# Swaps in a minibinder against a HIT domain-containing protein

Target, a HIT domain-containing protein from Gammaproteobacteria: MMSCSICQLTQKPNALFYRDDDIMIWHCADTTILGYLMIAPIRHIASYELLTGKELAQFSRLSQWTIRFLKNFDPAIEKIYMCSFNELTPHVHFHLFPRYDWMLDWPHIQDANNQIDAVKIFHHARENCIGPVDPQKINQLAEQFKRALSQENP

Starting binder: DEEEELYEEIEEFFEEKGIDEIPDLETAEELVDFMDEFLDDFDDDDFIYLYYALYFYWYYRQKKKKRQ

Structure prediction before any mutation:
Amino acid sequence: MMSCSICQLTQKPNALFYRDDDIMIWHCADTTILGYLMIAPIRHIASYELLTGKELAQFSRLSQWTIRFLKNFDPAIEKIYMCSFNELTPHVHFHLFPRYDWMLDWPHIQDANNQIDAVKIFHHARENCIGPVDPQKINQLAEQFKRALSQENP
Amino acid sequence: DEEEELYEEIEEFFEEKGIDEIPDLETAEELVDFMDEFLDDFDDDDFIYLYYALYFYWYYRQKKKKRQ
């Protein structure tokens, strides 16, 4: 409770890309990958099945919109890996990991059948793309996000 | 070098906003907590930039300490 970093973000709405009564969206801080967004309920719940119907509906709408936004933001983003683990932070949250085309050039990202292995790509990013993104680029992305969202009715 | 240039730009931004040195905090969460309390006193349109710039600043200082 007292060490939940996600709950602390709910208290600083100006630091978020998006916030309503149900859902918040923000950029992952400990990554060198621009566009690595997170989405979570405002309420501190530990698991996805605890979402209310209202929260689930808003989560579904916003995650779909956000994925579309990211693909339009940068054509090099070919896919979004949407995943939730919640092992270290008990507040349920989803990674919206942008799989850029240049990530396919990374070593050892293929499975035994020489096919692209998304798990290995995500693992590689988690091990080798640690650190911050240029804050100005995050700020510019946030401005684009907010502008695009205000022009639509998600 | 690219990191150093960004760090210097962030220091200039901090000076422009009247932000003194950040305390030496052990975790990123402690830094975010400190920053969030500090921002409540600012009437500033650059909250998102400042939020991530503080993380960058803290991260760079930790990385520099480990090299020594």

All structures and outcomes here are computed predictions, not laboratory measurements.

## Trial 1: D33S/D36F/Y49D

Q: In the starting binder, our first reference, D33 hydrogen-bonds to target Q8, D36 touches target K12, and Y49 lies against target P135, Q136 and N139. Is the predicted effect of D33S/D36F/Y49D on affinity positive, negative, or null?

A: Strongly negative. No reliable complex emerges. Trading a broad ring for a short acid at 49 may be costly, but the swaps cannot be separated.

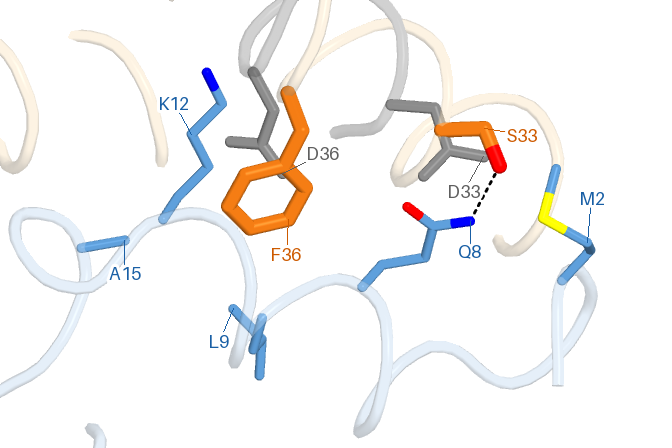
D36F and D33S near target Q8, L9 and K12, with old side chains gray, new ones orange and target residues blue. Only one of the repeated predictions is pictured each time, with dashes for its possible hydrogen bonds; the text follows the consensus of the predictions, so the two can differ.

## Trial 2: D33L/F56A

Q: Binder D33 bonds to target Q8, and F56 rests on target P132 and P135. With D33L/F56A, how would the binder be expected to fare against the reference?

A: Likely better, and this becomes the reference. L33 makes no lasting contact, while A56 still reaches both prolines. Binder Y60 now meets target P132, and binder E9 approaches the like-charged target D134. Alanine may let helix 3 settle closer, though either swap could be responsible.

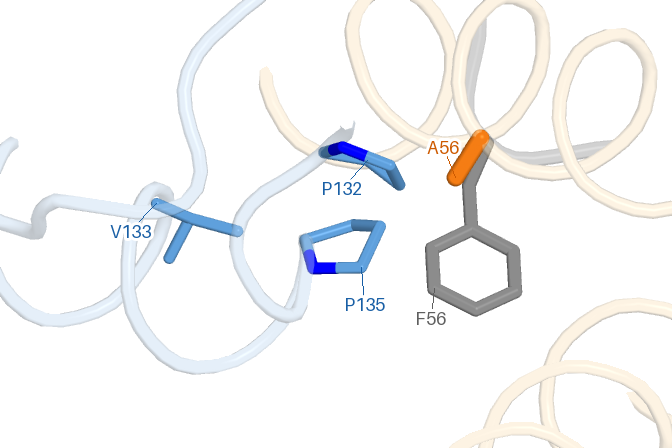
F56A beside target P132, V133 and P135.

## Trial 3: L6F/D40N/Y51M

Q: Binder L6 touches target D134, D40 forms a salt bridge with target K12, and Y51 covers target L9 and A15. Is L6F/D40N/Y51M predicted to bind worse than the reference?

A: Yes, much worse. F6 shifts to target P135, neutral N40 loses the bridge, and M51 keeps only target A15. Lost charge pairing and thinner hydrophobic cover could both contribute.

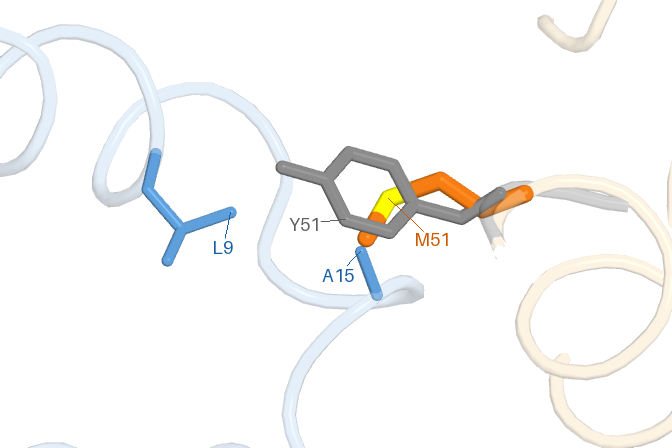
Y51M with target L9 and A15.

## Trial 4: I10L/A56I/Y60L

Q: Binder I10 grazes target P135, A56 sits on target P132 and P135, and Y60 meets that same P132. Will I10L/A56I/Y60L let the binder engage the target more strongly in the model?

A: No, far less strongly, and its placement becomes uncertain. Every swap reshapes the surface facing the prolines, perhaps spoiling a close fit.

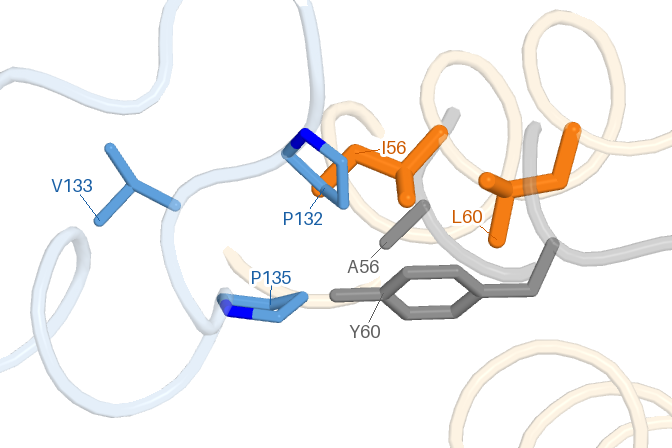
A56I and Y60L near target P132, V133 and P135.

## Trial 5: Y52Q

Q: Binder Y52 hydrogen-bonds to the backbone of target H27 and nestles among target H27, A29, P135 and I138. Is predicted binding worse or better with Y52Q?

A: Far worse, with no dependable binding mode. Glutamine can form hydrogen bonds, but probably cannot match the ring's reach or fill this largely nonpolar site.

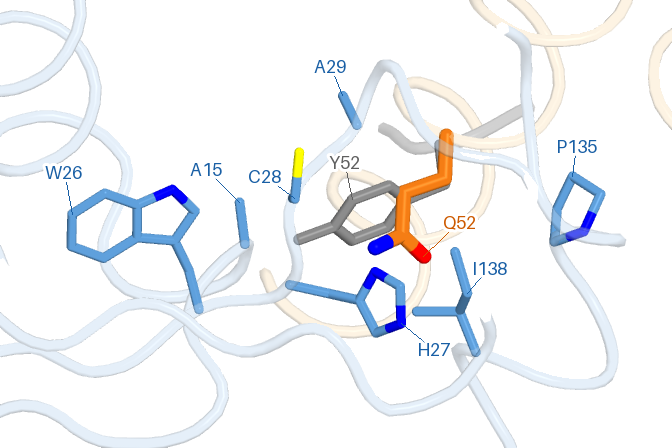
Y52Q overlaid on the earlier pose, among target H27, A29, P135 and I138.

## Trial 6: L6I

Q: Binder L6, in helix 1, leans on target D134. Is predicted binding preserved, improved, or reduced following L6I?

A: Improved, so I6 joins the reference. It touches the same D134, leaving the gain unexplained by contacts. Isoleucine branches nearer the backbone and may fit a little differently.

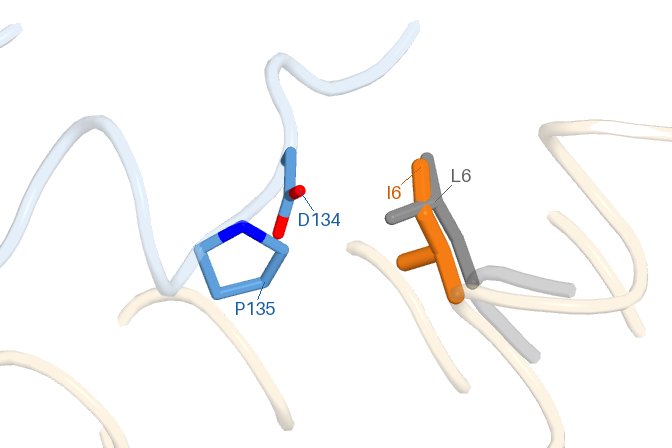
L6I beside target D134 and P135.

## Trial 7: A56Q

Q: Binder A56 lies against target P132 and P135. Is the computed effect of A56Q on affinity positive, negative, or null?

A: Sharply negative; the model cannot place the binder reliably. Size alone is an unlikely cause, since the starting phenylalanine fits here. A polar amide probably suits the nonpolar proline rings poorly.

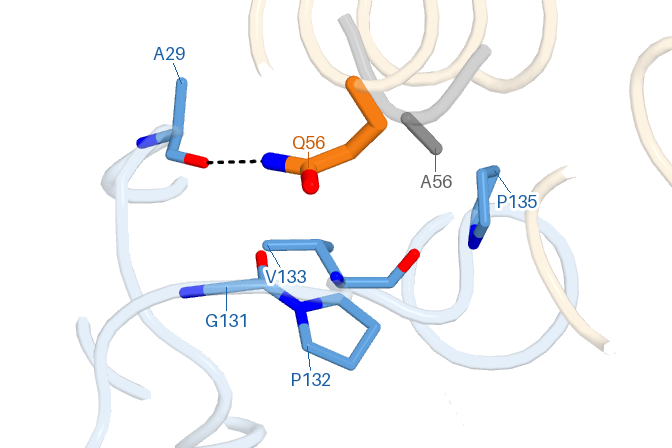
A56Q near target G131, P132 and P135.

## Trial 8: Y52E

Q: Binder Y52 contacts target A29, P135, I138 and H27, bonding to the last one's backbone. Were the binder to carry Y52E, how would it be expected to fare?

A: Likely far worse than the reference, with no convincing pose. Like glutamine, glutamate lacks the ring, and burying its charge would probably add a further cost.

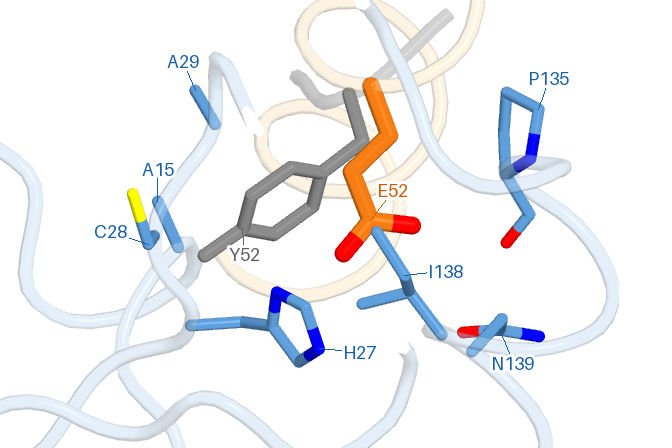
Y52E superimposed on the earlier pose, with target H27, A29, P135 and I138.

## Trial 9: Y60R

Q: Binder Y60 rests on target P132. Is the Y60R variant modelled as a worse binder than the reference?

A: Yes, far worse. R60 finds no stable partner. Binder A56 also loses target P135, and binder F47 loses target K12 and A15. Aromatic rings stack well on proline, so this one may steady the whole helix.

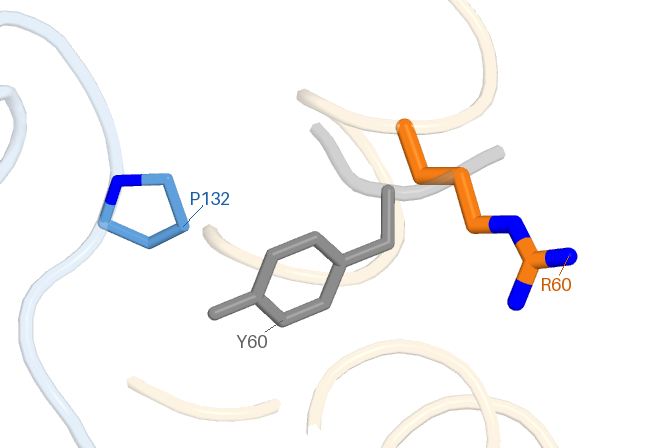
Y60R beside target P132.

## Trial 10: I48V/Y55D/Y60M

Q: Binder I48 touches target A15 and A142, Y55 spans target A29, D30, G131 and P132, and Y60 meets target P132. Is I48V/Y55D/Y60M expected to make the binder engage more strongly?

A: No, much less strongly, and no trustworthy complex forms. The swaps strip packing surface along helix 3, and D55 could repel target D30. Their individual shares are unknown.

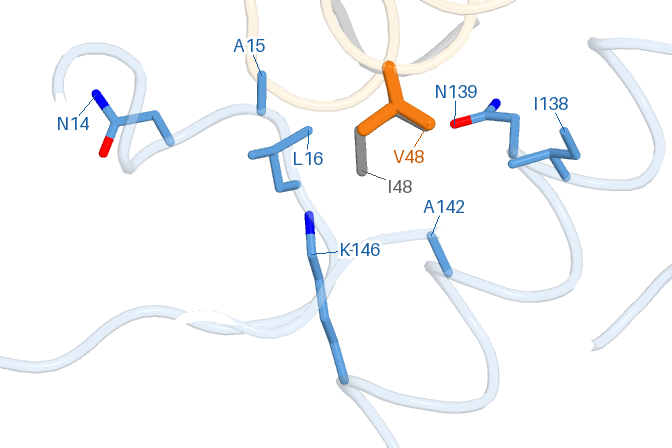
I48V near target A15, I138 and A142.

## Trial 11: Y49F

Q: Binder Y49 lies across target P135, Q136 and N139. Does computed binding get worse or better with Y49F?

A: Much worse, although F49 keeps those neighbours. Binder I6 slides from target D134 to P135, and binder D36 and L39 lose a backbone hydrogen bond and a packing contact, respectively, with target K12. The hydroxyl may suit the nearby target amides, but no specific bond explains so large a drop.

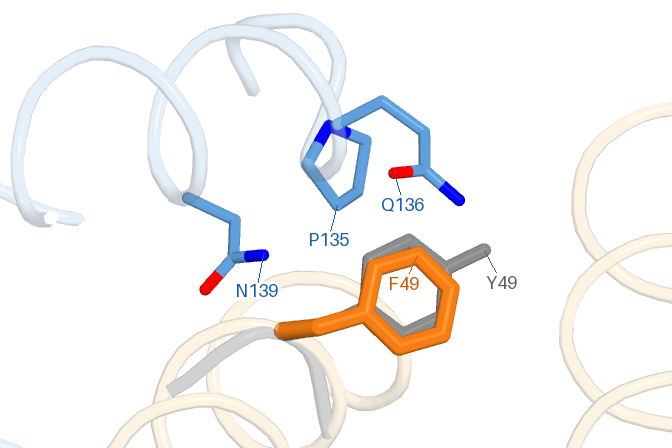
Y49F against target P135, Q136 and N139.

## Trial 12: Y59W/Y60F

Q: Binder Y59 hydrogen-bonds to the backbone of target I130 and touches target G131 and P132, while Y60 also touches P132. Is modelled binding preserved, improved, or reduced following Y59W/Y60F?

A: Preserved, and the reference stays. W59 loses the bond but lies along all of those residues, and F60 keeps target P132. Aromatic cover seems to matter more here than either hydroxyl.

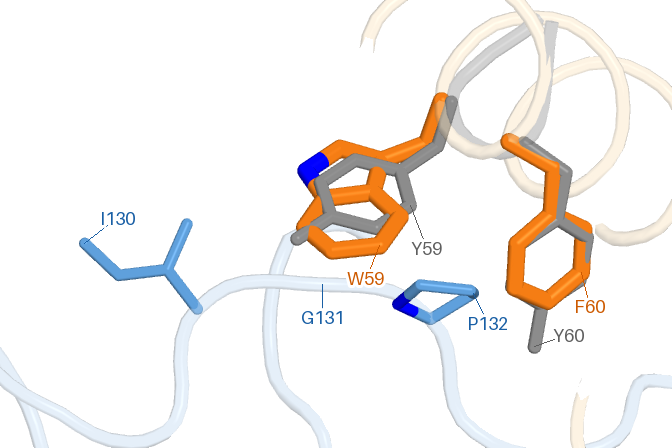
Y59W and Y60F along target I130, G131 and P132.

## Trial 13: V32I/F38V/F47Y

Q: Binder V32 brushes target Q8, F38 has no regular target contact, and F47 touches target K12, N14 and A15. Is the predicted effect of V32I/F38V/F47Y positive, negative, or null?

A: Positive, and all three swaps enter the reference. I32 and V38 remain peripheral, while Y47 keeps target N14 and A15. Target K12 loses its backbone hydrogen bond with binder D36 and its salt bridge with binder D40. These contacts do not account for the gain, and no swap can be singled out.

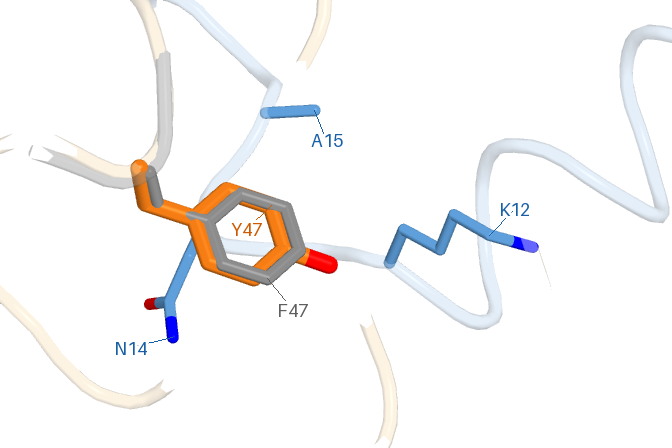
F47Y with target K12, N14 and A15.

## Trial 14: I10S

Q: Binder I10 now sits against target P135. With I10S, how would the binder compare with the reference in the model?

A: Likely far worse. S10 no longer holds the proline, binder I6 moves onto it, and the salt bridge from binder E2 to target K137 disappears. Helix 1 probably needs nonpolar bulk here to stay seated.

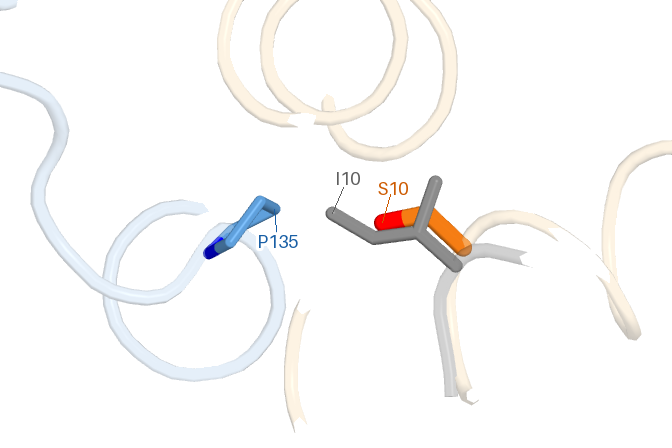
I10S next to target P135.

## Trial 15: E2D/Y52W/A56S

Q: Binder E2 pairs with target K137, Y52 bonds to the target H27 backbone amid A29, P135 and I138, and A56 touches target P132 and P135. Is E2D/Y52W/A56S predicted to bind worse than the reference?

A: Yes, far worse, with no settled pose. Aspartate shortens the acid's reach, tryptophan changes the ring's shape and drops its hydroxyl, and serine puts polarity against the prolines. Any of these might be responsible.

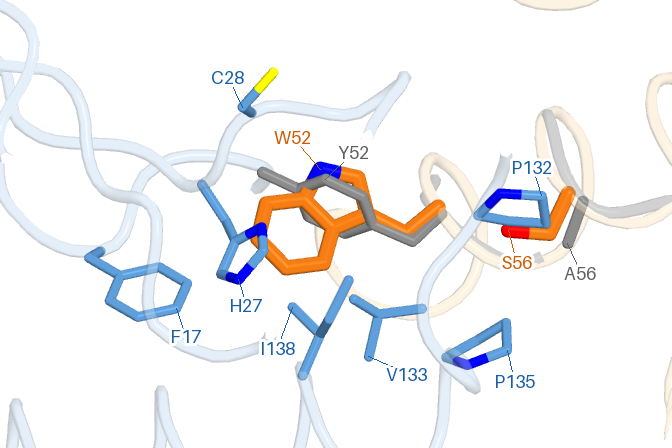
Y52W and A56S laid onto the earlier pose, near target H27, P132, P135 and I138.

## Trial 16: E2Y/Y55V

Q: Binder E2 bridges to target K137, while Y55 hydrogen-bonds to target D30 and covers target A29 and P132. Will E2Y/Y55V strengthen the modelled interaction?

A: No, it weakens it greatly. Y2 gives up the bridge, instead bonding to the backbone of target P132 and touching target D134 and P135. V55 only skims target A29, and binder I6 and L39 lose target D134 and K12, respectively. The new contacts apparently cannot repay these losses.

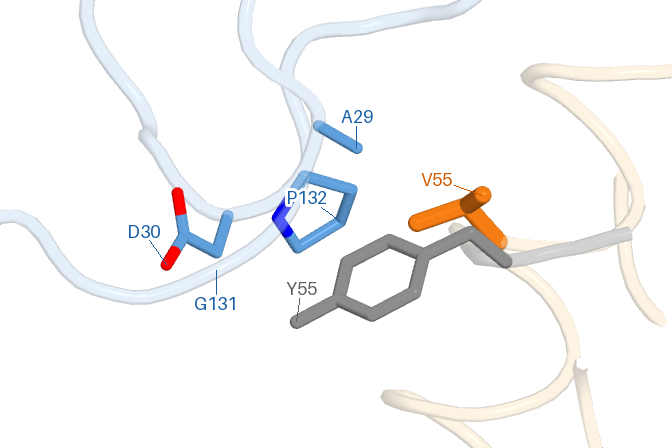
Y55V with target A29, D30, G131 and P132.

## Trial 17: I6F/Y47S/A53Y

Q: Binder I6 touches target D134, Y47 lies on target N14 and A15, and A53 faces target P135. Is binding expected to be worse or better with I6F/Y47S/A53Y?

A: Far worse; the binder has no clear placement. S47 removes a broad contact surface, while F6 and Y53 may crowd the target around P135. The effects cannot be disentangled.

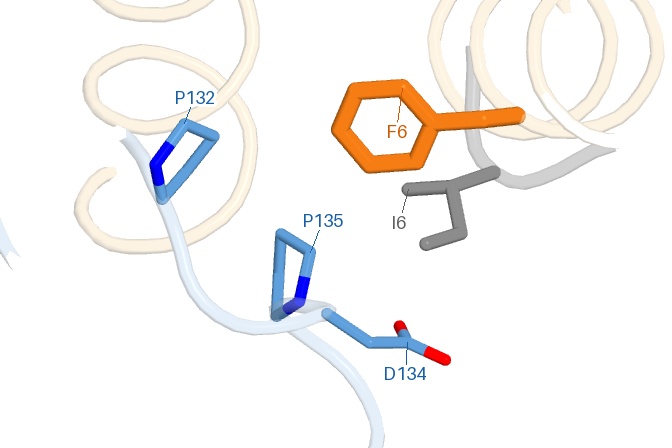
I6F overlaid on the earlier pose, beside target P132, D134 and P135.

## Trial 18: M35I/L39N

Q: In binder helix 2, M35 has no consistent target contact, and L39 leans on target K12. Is predicted binding preserved, improved, or reduced following M35I/L39N?

A: Greatly reduced. I35 reaches target K12 as N39 leaves it, and binder D44 gains a hydrogen bond to target N14. Farther away, binder E2 loses its bridge to target K137 and binder Y59 its bond to target I130. Altered packing of helix 2 may shift the entire binder.

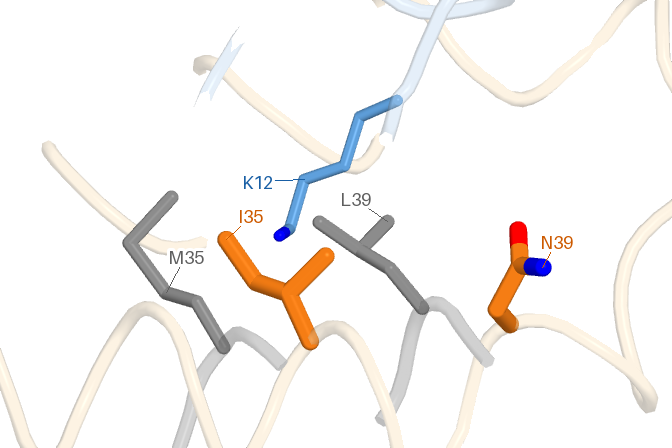
M35I and L39N around target K12.

## Trial 19: D36V/A53F

Q: Binder D36 forms a salt bridge with target K12, and A53 sits against target P135. Is the computed effect of D36V/A53F on affinity positive, negative, or null?

A: Strongly negative, with no credible complex. Valine cannot pair with lysine's charge, and F53, like Y53, may be too bulky. Neither swap is tested alone.

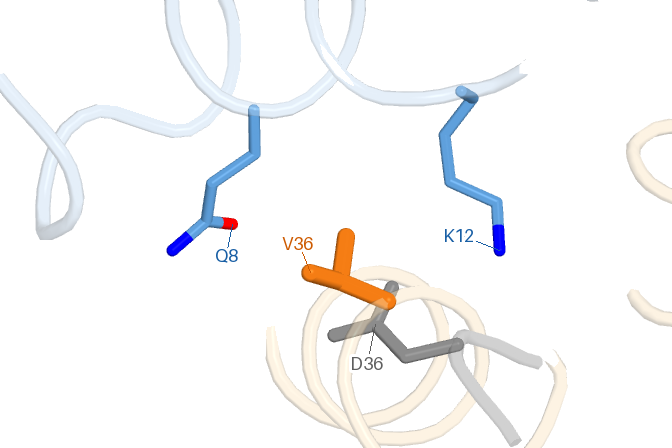
D36V near target Q8 and K12.

## The resulting design

The best design is that of trial 13, carrying L6I/V32I/D33L/F38V/F47Y/F56A. It is predicted to bind far better than the start, and its interface is modelled with confidence.

Final binder: DEEEEIYEEIEEFFEEKGIDEIPDLETAEELILFMDEVLDDFDDDDYIYLYYALYAYWYYRQKKKKRQ

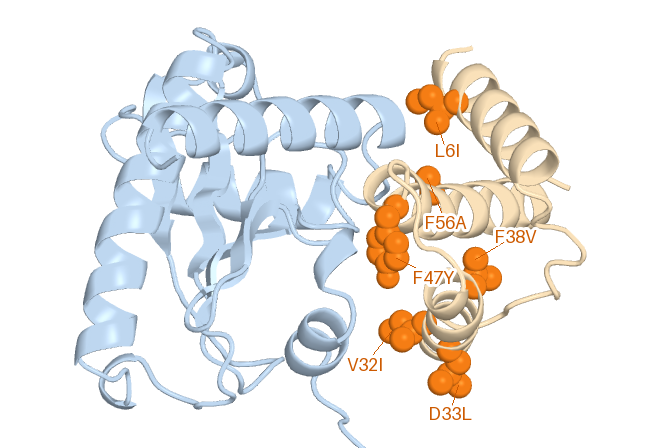
The whole final complex, with the target pale blue, the binder pale orange and side chains that differ from the start as orange spheres.

## What this target wants

The predictions favor an aromatic face on binder helix 3, fitted around target P132 and P135. Binder Y52 supplies both nonpolar packing and a bond to the target H27 backbone, and Y49 needs its hydroxyl. Positions 59 and 60 accept other aromatics, at least as the pair W59/F60. Between the rings, alanine is favored at 53 and 56, though that preference rests partly on combined swaps.

Combined swaps also suggest keeping binder Y55 against target D30, and Y47, I48 and Y51 around target A15. On helix 1, the predictions favor isoleucine at 6 and nonpolar bulk at 10. At the edges, the best model pairs binder E2 with target K137, and binder D36 and L39 with target K12.

The clearest things to avoid are glutamine or glutamate at 52, phenylalanine at 49, and polar replacements facing the prolines at 10, 56 or 60. Large rings at 6 or 53 are suspect too, though they appear only alongside other swaps.